Q: Which surface of the target does this binder cover?

A: The target is a head decoration protein from Lysinibacillus, and the 63-residue helical minibinder covers a patch made mostly of loops, where leucines lie among polar and charged residues. All structures and binding changes here are computational predictions rather than observations.

Q: Here is the target sequence: MKLNEQVGSYEPNNLVYDTAFPIQAGSAKLKGGQGLLLQGTIIGKNSEGEYLVASSTATTPIIADVILADDVDTGSEPGKSVFAETYISGSFNSDALLTDGTDKVSVHYDVLRTKGIYLKASI

And the starting binder: SEEDRIYNEMLAFLDRALEEAGLSEERRRRLRRRGVDAIRRALKDGVPDEAAIERALRMIVGQ

Here is the predicted structure of the unmutated complex.
């Protein structure tokens, strides 16, 4: 990468699809030890109330709940949880979302829709 | 600079991971763009742990 002359810090990552549905922000306590989680990651709450990457195929599934709004370094220590900004509702480009690396984004479509999070632009 | 060195190392890692994944050319290009953007943001935000960046890149490539 060139150390570039990008003016400002906004990056057109196409995460937000449009603003026809209002974007609402929230906060989530991310469980520590998940490393660097990227903006657009679909996350959900575990039984302790801490957020993990959503996963339908994990031994204990994590139900999709919200969208991570920023890149967050959760470190390597599970006991060092980190608060992060999330989007709790809005219209989002499904091509910009991230999963656990195994789930297709579409697996989470219906549950996210019940939470006011609408995915657009299918594969 | 140190930032440039890390960028180039992470880009080489991303390219190797994408090659190993056997993706269509269209999907490879899209995921590569996403990975480059992630590297840039991590460096801008001062994330010093190259292993953390590598893990994030693996999550992108797994899409």
């Amino acid at each position: 990468m060139k150390l570039n002359e990008q003016v400002g810090s906004y990056e057109p990552n196409n995460l937000v699809y449009d603003t026809a549905f209002p974007i609402q922000a929230g906060s989530a306590k991310l469980k520590g030890g998940q490393g660097l989680l990227l903006q657009g990651t679909i996350i959900g709450k575990n039984s302790e109330g801490e957020y993990l990457v959503a996963s339908s195929t994990a031994t204990t599934p994590i139900i999709a709940d919200v969208i991570l709004a920023d890149d967050v370094d959760t470190g390597s220590e599970p006991g060092k949880s980190v608060f992060a900004e999330t989007y709790i509702s809005g219209s989002f480009n499904s091509d910009a979302l991230l999963t656990d690396g195994t789930d297709k984004v579409s697996v989470h479509y219906d549950v996210l829709r019940t939470k006011g999070i609408y995915l657009k632009a299918s594969i | 600079s140190e930032e440039d060195r890390i960028y180039n190392e992470m880009l080489a890692f991303l390219d190797r991971a994408l090659e190993e994944a056997g993706l269509s050319e269209e999907r490879r290009r899209r995921l590569r763009r996403r990975g480059v953007d992630a590297i840039r943001r991590a460096l801008k935000d001062g994330v010093p742990d190259e292993a953390a960046i590598e893990r994030a890149l693996r999550m992108i490539v797994g899409q």

Each step mutates the best binder so far, the parent sequence. What does R41H, in helix 2, do?

A: Computed binding goes down sharply, and the parent sequence stays. The binder's Arg41 lies against the target's Asp71 and forms a salt bridge with it, whereas the histidine variant has no reliable predicted placement. Histidine is shorter and mostly uncharged, so it probably cannot sustain that pairing.

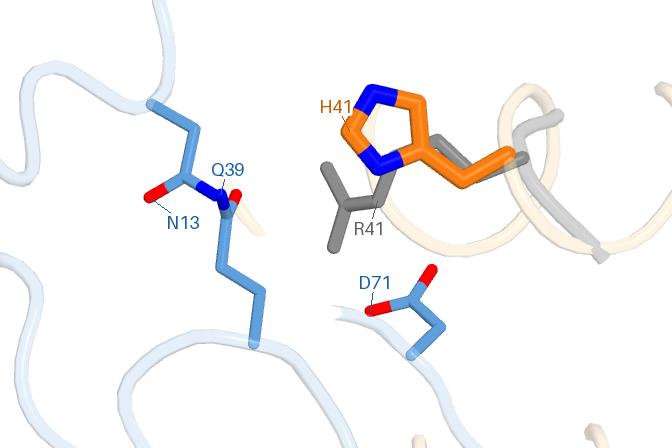
R41H near the target's Gln39 and Asp71, with the old side chain gray, the new one orange and target residues blue. In every panel, a dashed line is a polar contact in that particular model; the discussion ignores those that don't recur across predictions.

Q: What about R34M, in the same helix?

A: It ranks better and is carried forward. The binder's Arg34 hydrogen bonds to the target backbone at Gln39 and Ala96. Methionine gives up those bonds but still rests against the target's Ala96 and Leu98, which plausibly suit a nonpolar neighbor. The binder also shifts, and its Arg41 and Gln63 gain hydrogen bonds, so the benefit may be spread out.

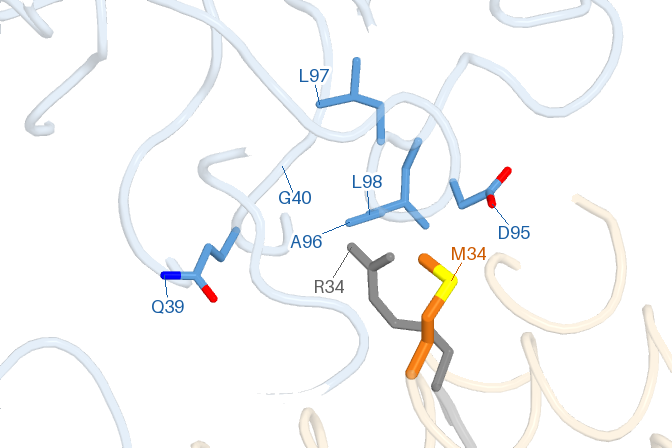
R34M beside the target's Gln39, Ala96 and Leu98.

Q: And D45M, farther along helix 2?

A: The modelled interaction gets stronger, and the mutation joins the parent sequence. The binder's Asp45 has no consistent partner going into this step, while methionine reaches the target's Leu36, Asp71 and Val72 as the binder shifts again. Added packing, with less negative charge near an acidic loop, is a likely explanation.

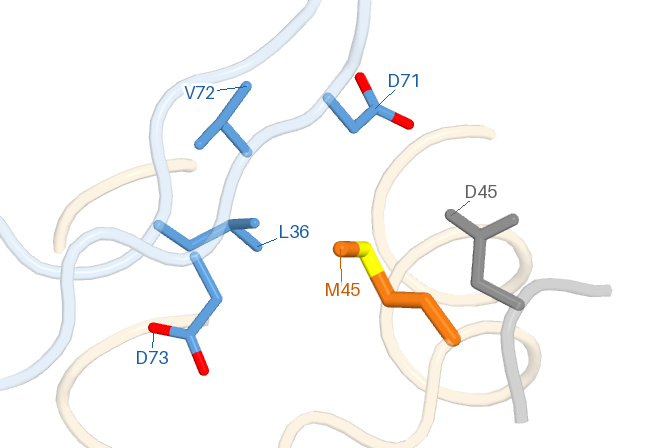
D45M with the target's Leu36, Asp71, Val72 and Asp73.

Q: How does R55F, in helix 3, fare?

A: It underperforms badly in silico and is dropped. The binder's Arg55 hydrogen bonds to the target backbone at Gln34; phenylalanine instead leans on the target's Leu36 and Leu38. The binder's Gln63 also loses its bonds to the target backbone at Asp95 and Leu97. The new nonpolar contact apparently cannot replace these polar anchors.

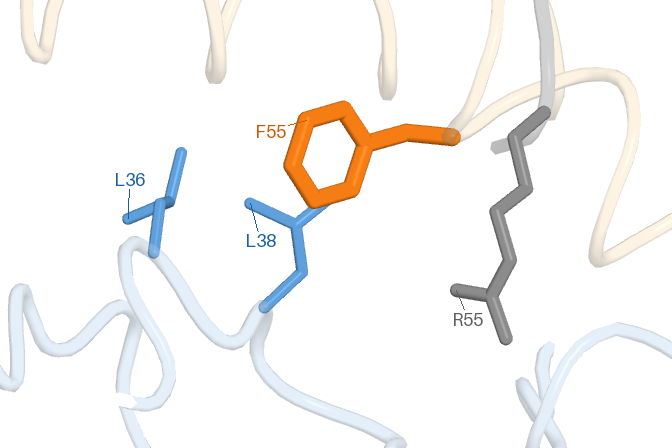
R55F near the target's Leu36 and Leu38, with the old binder overlaid on the new pose.

Q: What happens with D15P, in helix 1?

A: It ranks far worse, so the binder keeps Asp15. Neither residue has a stable contact with the target, leaving the result unexplained by contacts. Proline lacks the backbone hydrogen that helices rely on, so it may disturb the binder's own fold.

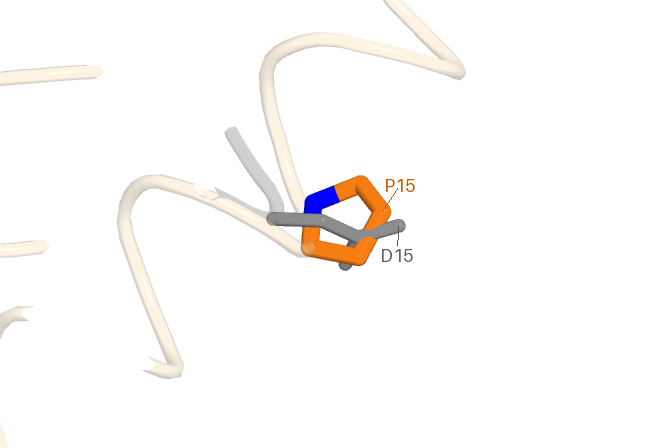
D15P, with no target residue close enough to draw.

Q: And A52S, in helix 3?

A: Computed binding goes up, and serine is kept. Both residues only graze the target's Gly35 and Leu36, so this comparison shows no clear cause. A small hydroxyl group may suit the loop backbone nearby.

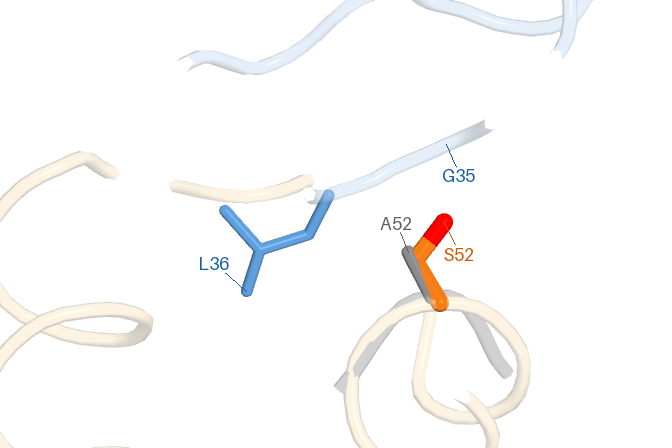
A52S beside the target's Gly35 and Leu36.

Q: What does N8E, in helix 1, do?

A: It ranks about the same, and the binder retains Asn8. Neither side chain engages the target consistently, which fits a position away from the interface.

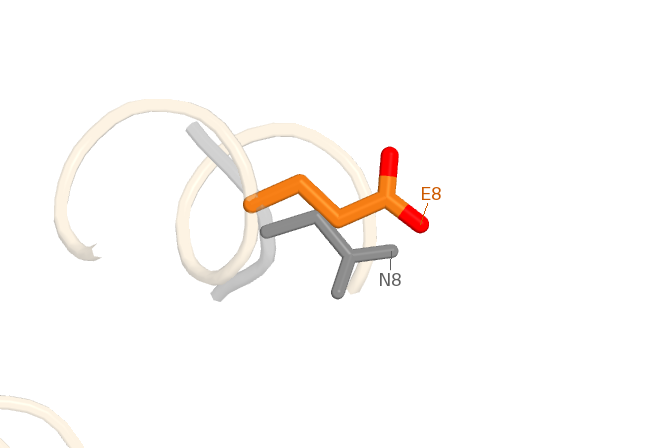
N8E, with no target residue within drawing distance.

Q: How about A38I, in helix 2?

A: The modelled interaction gets much weaker, so alanine stays. Both side chains sit against the target's Leu38, but with isoleucine present, the binder's Ile60 loses its contact with that leucine and its Gln63 changes partners. The extra bulk probably crowds a closely fitted spot.

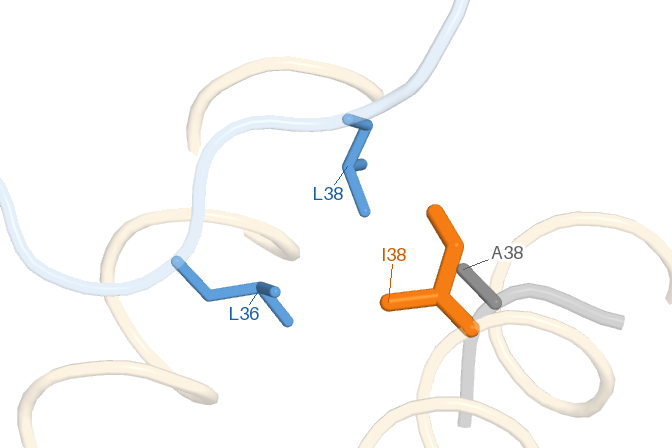
A38I with the target's Leu36 and Leu38.

Q: And P48R, in the loop between helices 2 and 3?

A: This variant outperforms the parent sequence in silico and replaces it. Proline just brushes the target's Asp73, and arginine finds no lasting partner. The binder's neighboring Val47, however, moves from the target's Leu36 to Asp73. A repositioned loop or a general attraction to this acidic region could contribute, though no salt bridge appears.

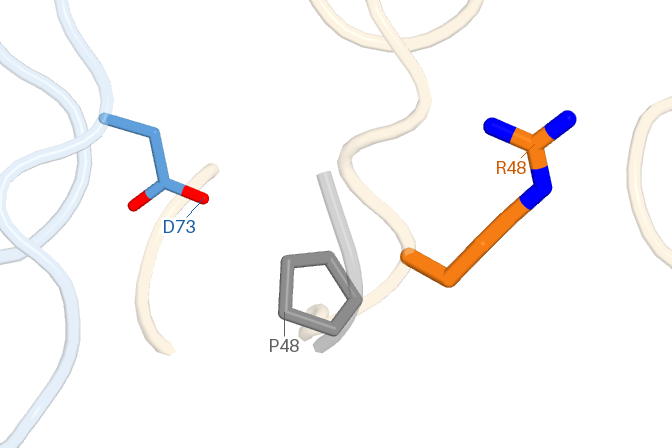
P48R near the target's Asp73.

Q: What comes of I60K, in helix 3?

A: Computed binding goes down steeply, and the mutation is discarded. The binder's Ile60 spans the target's Leu38 and Leu98, while lysine touches only Leu98. The binder's Arg30 also loses a hydrogen bond to the target backbone at Asp95. Placing a charge between two leucines is probably costly.

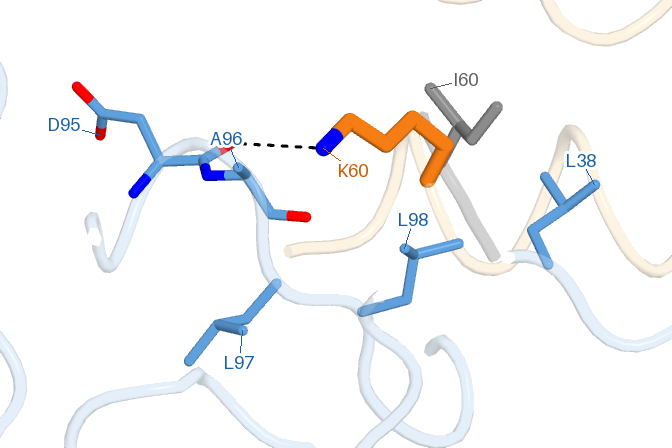
I60K with the target's Leu38 and Asp95 through Leu98.

Q: What about R41E, back in helix 2?

A: It ranks worse and is not kept. Glutamate replaces the salt bridge to the target's Asp71 with two neighboring negative charges, which should repel. The binder's Met45 also slips off the target's Leu36.

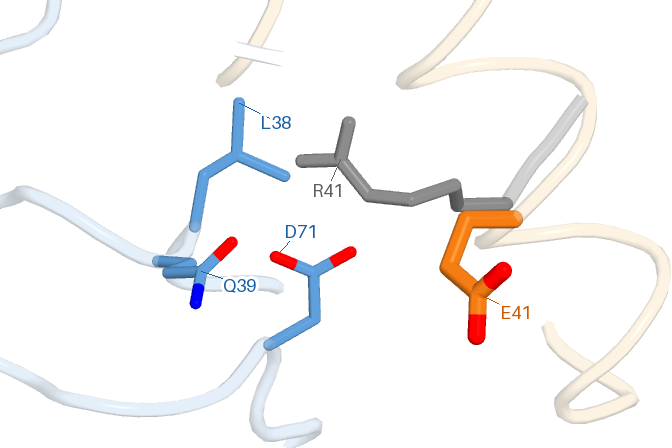
R41E near the target's Leu38, Gln39 and Asp71.

Q: And R41K?

A: Lysine underperforms in silico, so arginine remains. The salt bridge to the target's Asp71 survives, but the binder's Met34 loses contact with the target's Ala96. With histidine, glutamate and lysine all falling short, arginine's reach and broad, flat charged group seem to matter beyond charge alone.

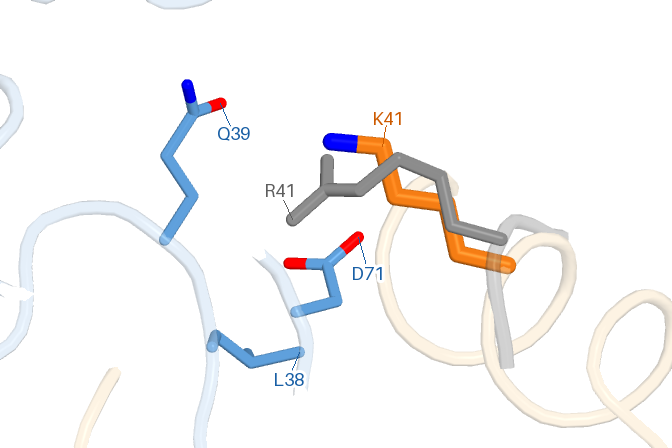
R41K near the target's Leu38, Gln39 and Asp71.

Q: How does G62A, at the end of helix 3, fare?

A: Computed binding is essentially unchanged, and glycine stays. Glycine skims the target's Gly101, Asp103 and Lys104, while alanine settles against Gly101, and the binder's Gln63 adds packing with the target's Asp95. There seems to be room for a methyl group, but little reward.

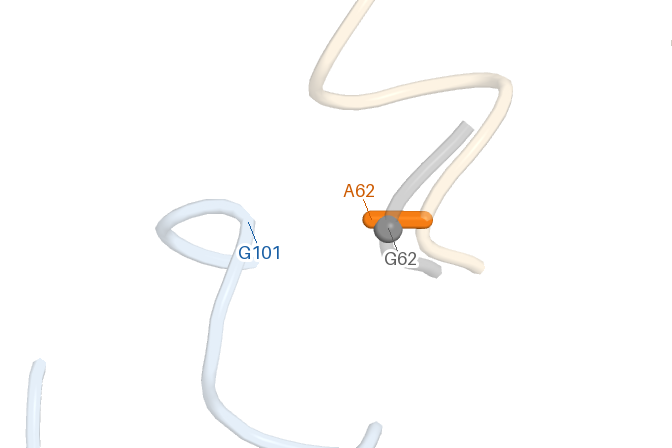
G62A beside the target's Gly101.

Q: What does M59I, in the same helix, do?

A: The modelled interaction gets weaker, so methionine is retained. The binder's Met59 reaches Val53 on a target strand, whereas isoleucine meets the target's Leu98 instead. The binder's Met34 and Ala56 also lose contacts, and its Gln63 loses a hydrogen bond, despite some new packing elsewhere. A shorter, branched side chain may seat the helix differently.

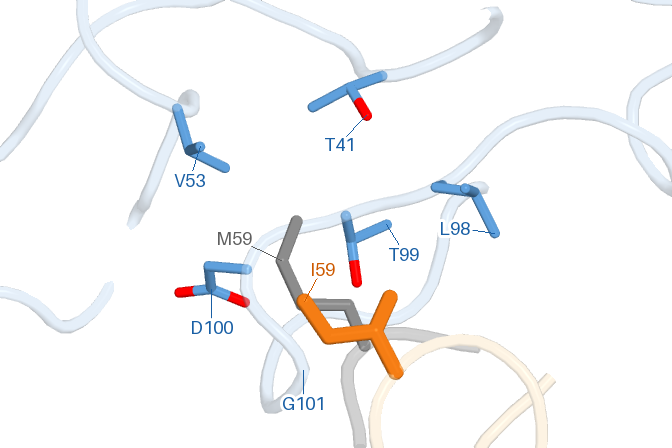
M59I with the target's Thr41, Val53 and Leu98.

Q: And A38L, in helix 2?

A: It ranks far worse and is set aside. Like alanine, the new leucine touches the target's Leu38, but the binder's Arg30, Met34 and Ala56 lose their packing against the target's Asp95, Ala96 and Leu36, respectively. Together with the isoleucine result, this suggests that bulk here pries neighboring contacts apart.

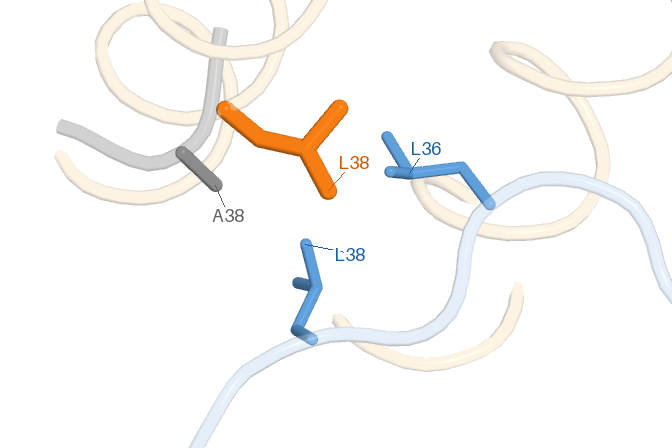
A38L with the target's Leu36 and Leu38.

Q: What happens with M45K, also in helix 2?

A: It performs about equally in silico, and the parent sequence keeps methionine. The binder's Met45 covers the target's Leu36, Asp71 and Val72; lysine lies along Asp71 and hydrogen bonds to its backbone. That bond may offset the lost packing, giving two long side chains different ways to fit.

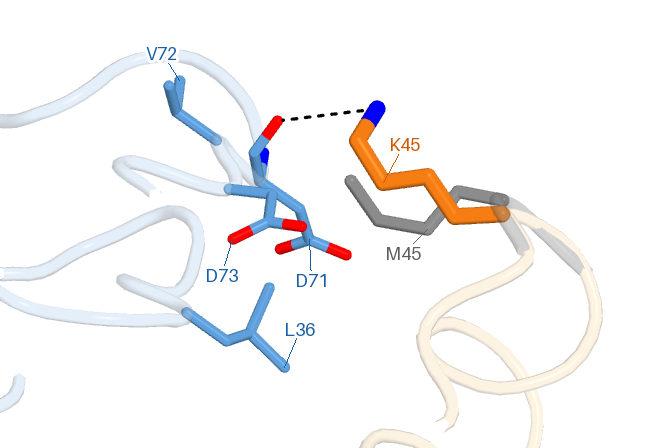
M45K with the target's Leu36, Asp71, Val72 and Asp73.

Q: How about A56Y, in helix 3?

A: Computed binding goes down by a wide margin, so alanine stays. The binder's Ala56 nestles against the target's Leu36 and Leu38. Tyrosine also reaches the target's Leu37 and Leu98, and hydrogen bonds to its Thr41 and Leu38 backbone. Yet the binder's Ala38 and Ile60 both lose the target's Leu38. The ring appears to make its contacts by displacing its neighbors.

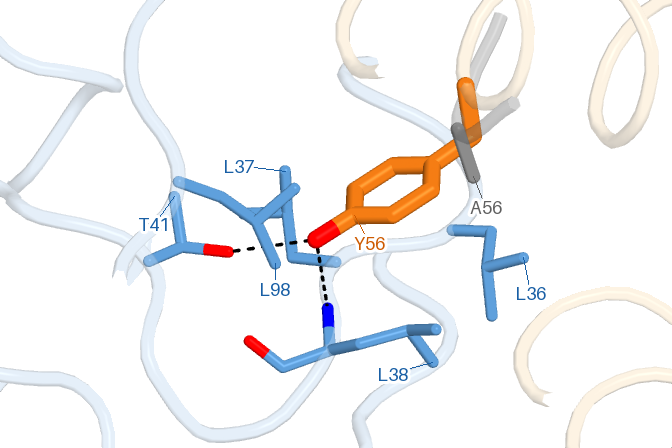
A56Y among the target's Leu36, Leu37, Leu38, Thr41 and Leu98.

Q: Which design ranks best overall?

A: The one carrying R34M, D45M, A52S and P48R, whose predicted binding is far better than the start's. Its interface is modelled with confidence, and includes a hydrogen bond from the binder's Ser52 to the target backbone at Leu36 and a salt bridge from the binder's Arg30 to the target's Asp95.

Its sequence is: SEEDRIYNEMLAFLDRALEEAGLSEERRRRLRRMGVDAIRRALKMGVRDEASIERALRMIVGQ

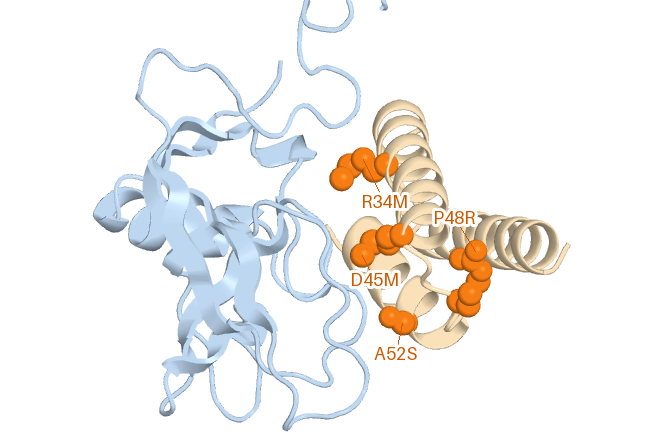
The whole final complex, with the target pale blue, the binder pale orange and side chains that differ from the start as orange spheres.

Q: So what does this target want from a binder?

A: The predictions favor a close nonpolar fit over the target's Leu36, Leu38 and Leu98, supplied by small alanines at binder positions 38 and 56 and isoleucine at 60. Around these, they favor flexible methionines at binder positions 34 and 59, reaching the target's Ala96 and Val53, and a long side chain, methionine or lysine, at binder position 45.

Among polar contacts, they favor the binder's Arg41 paired with the target's Asp71, and the binder's Arg55 and Ser52 bonded to the target's loop backbone. Arginine is also preferred over proline at binder position 48, for less clear reasons.

They disfavor bulk at binder positions 38 and 56, lysine at 60, isoleucine at 59, phenylalanine at 55, replacement of Arg41, and proline within helix 1. Extra contacts from one side chain appear to be worth little when they disrupt the fit around it.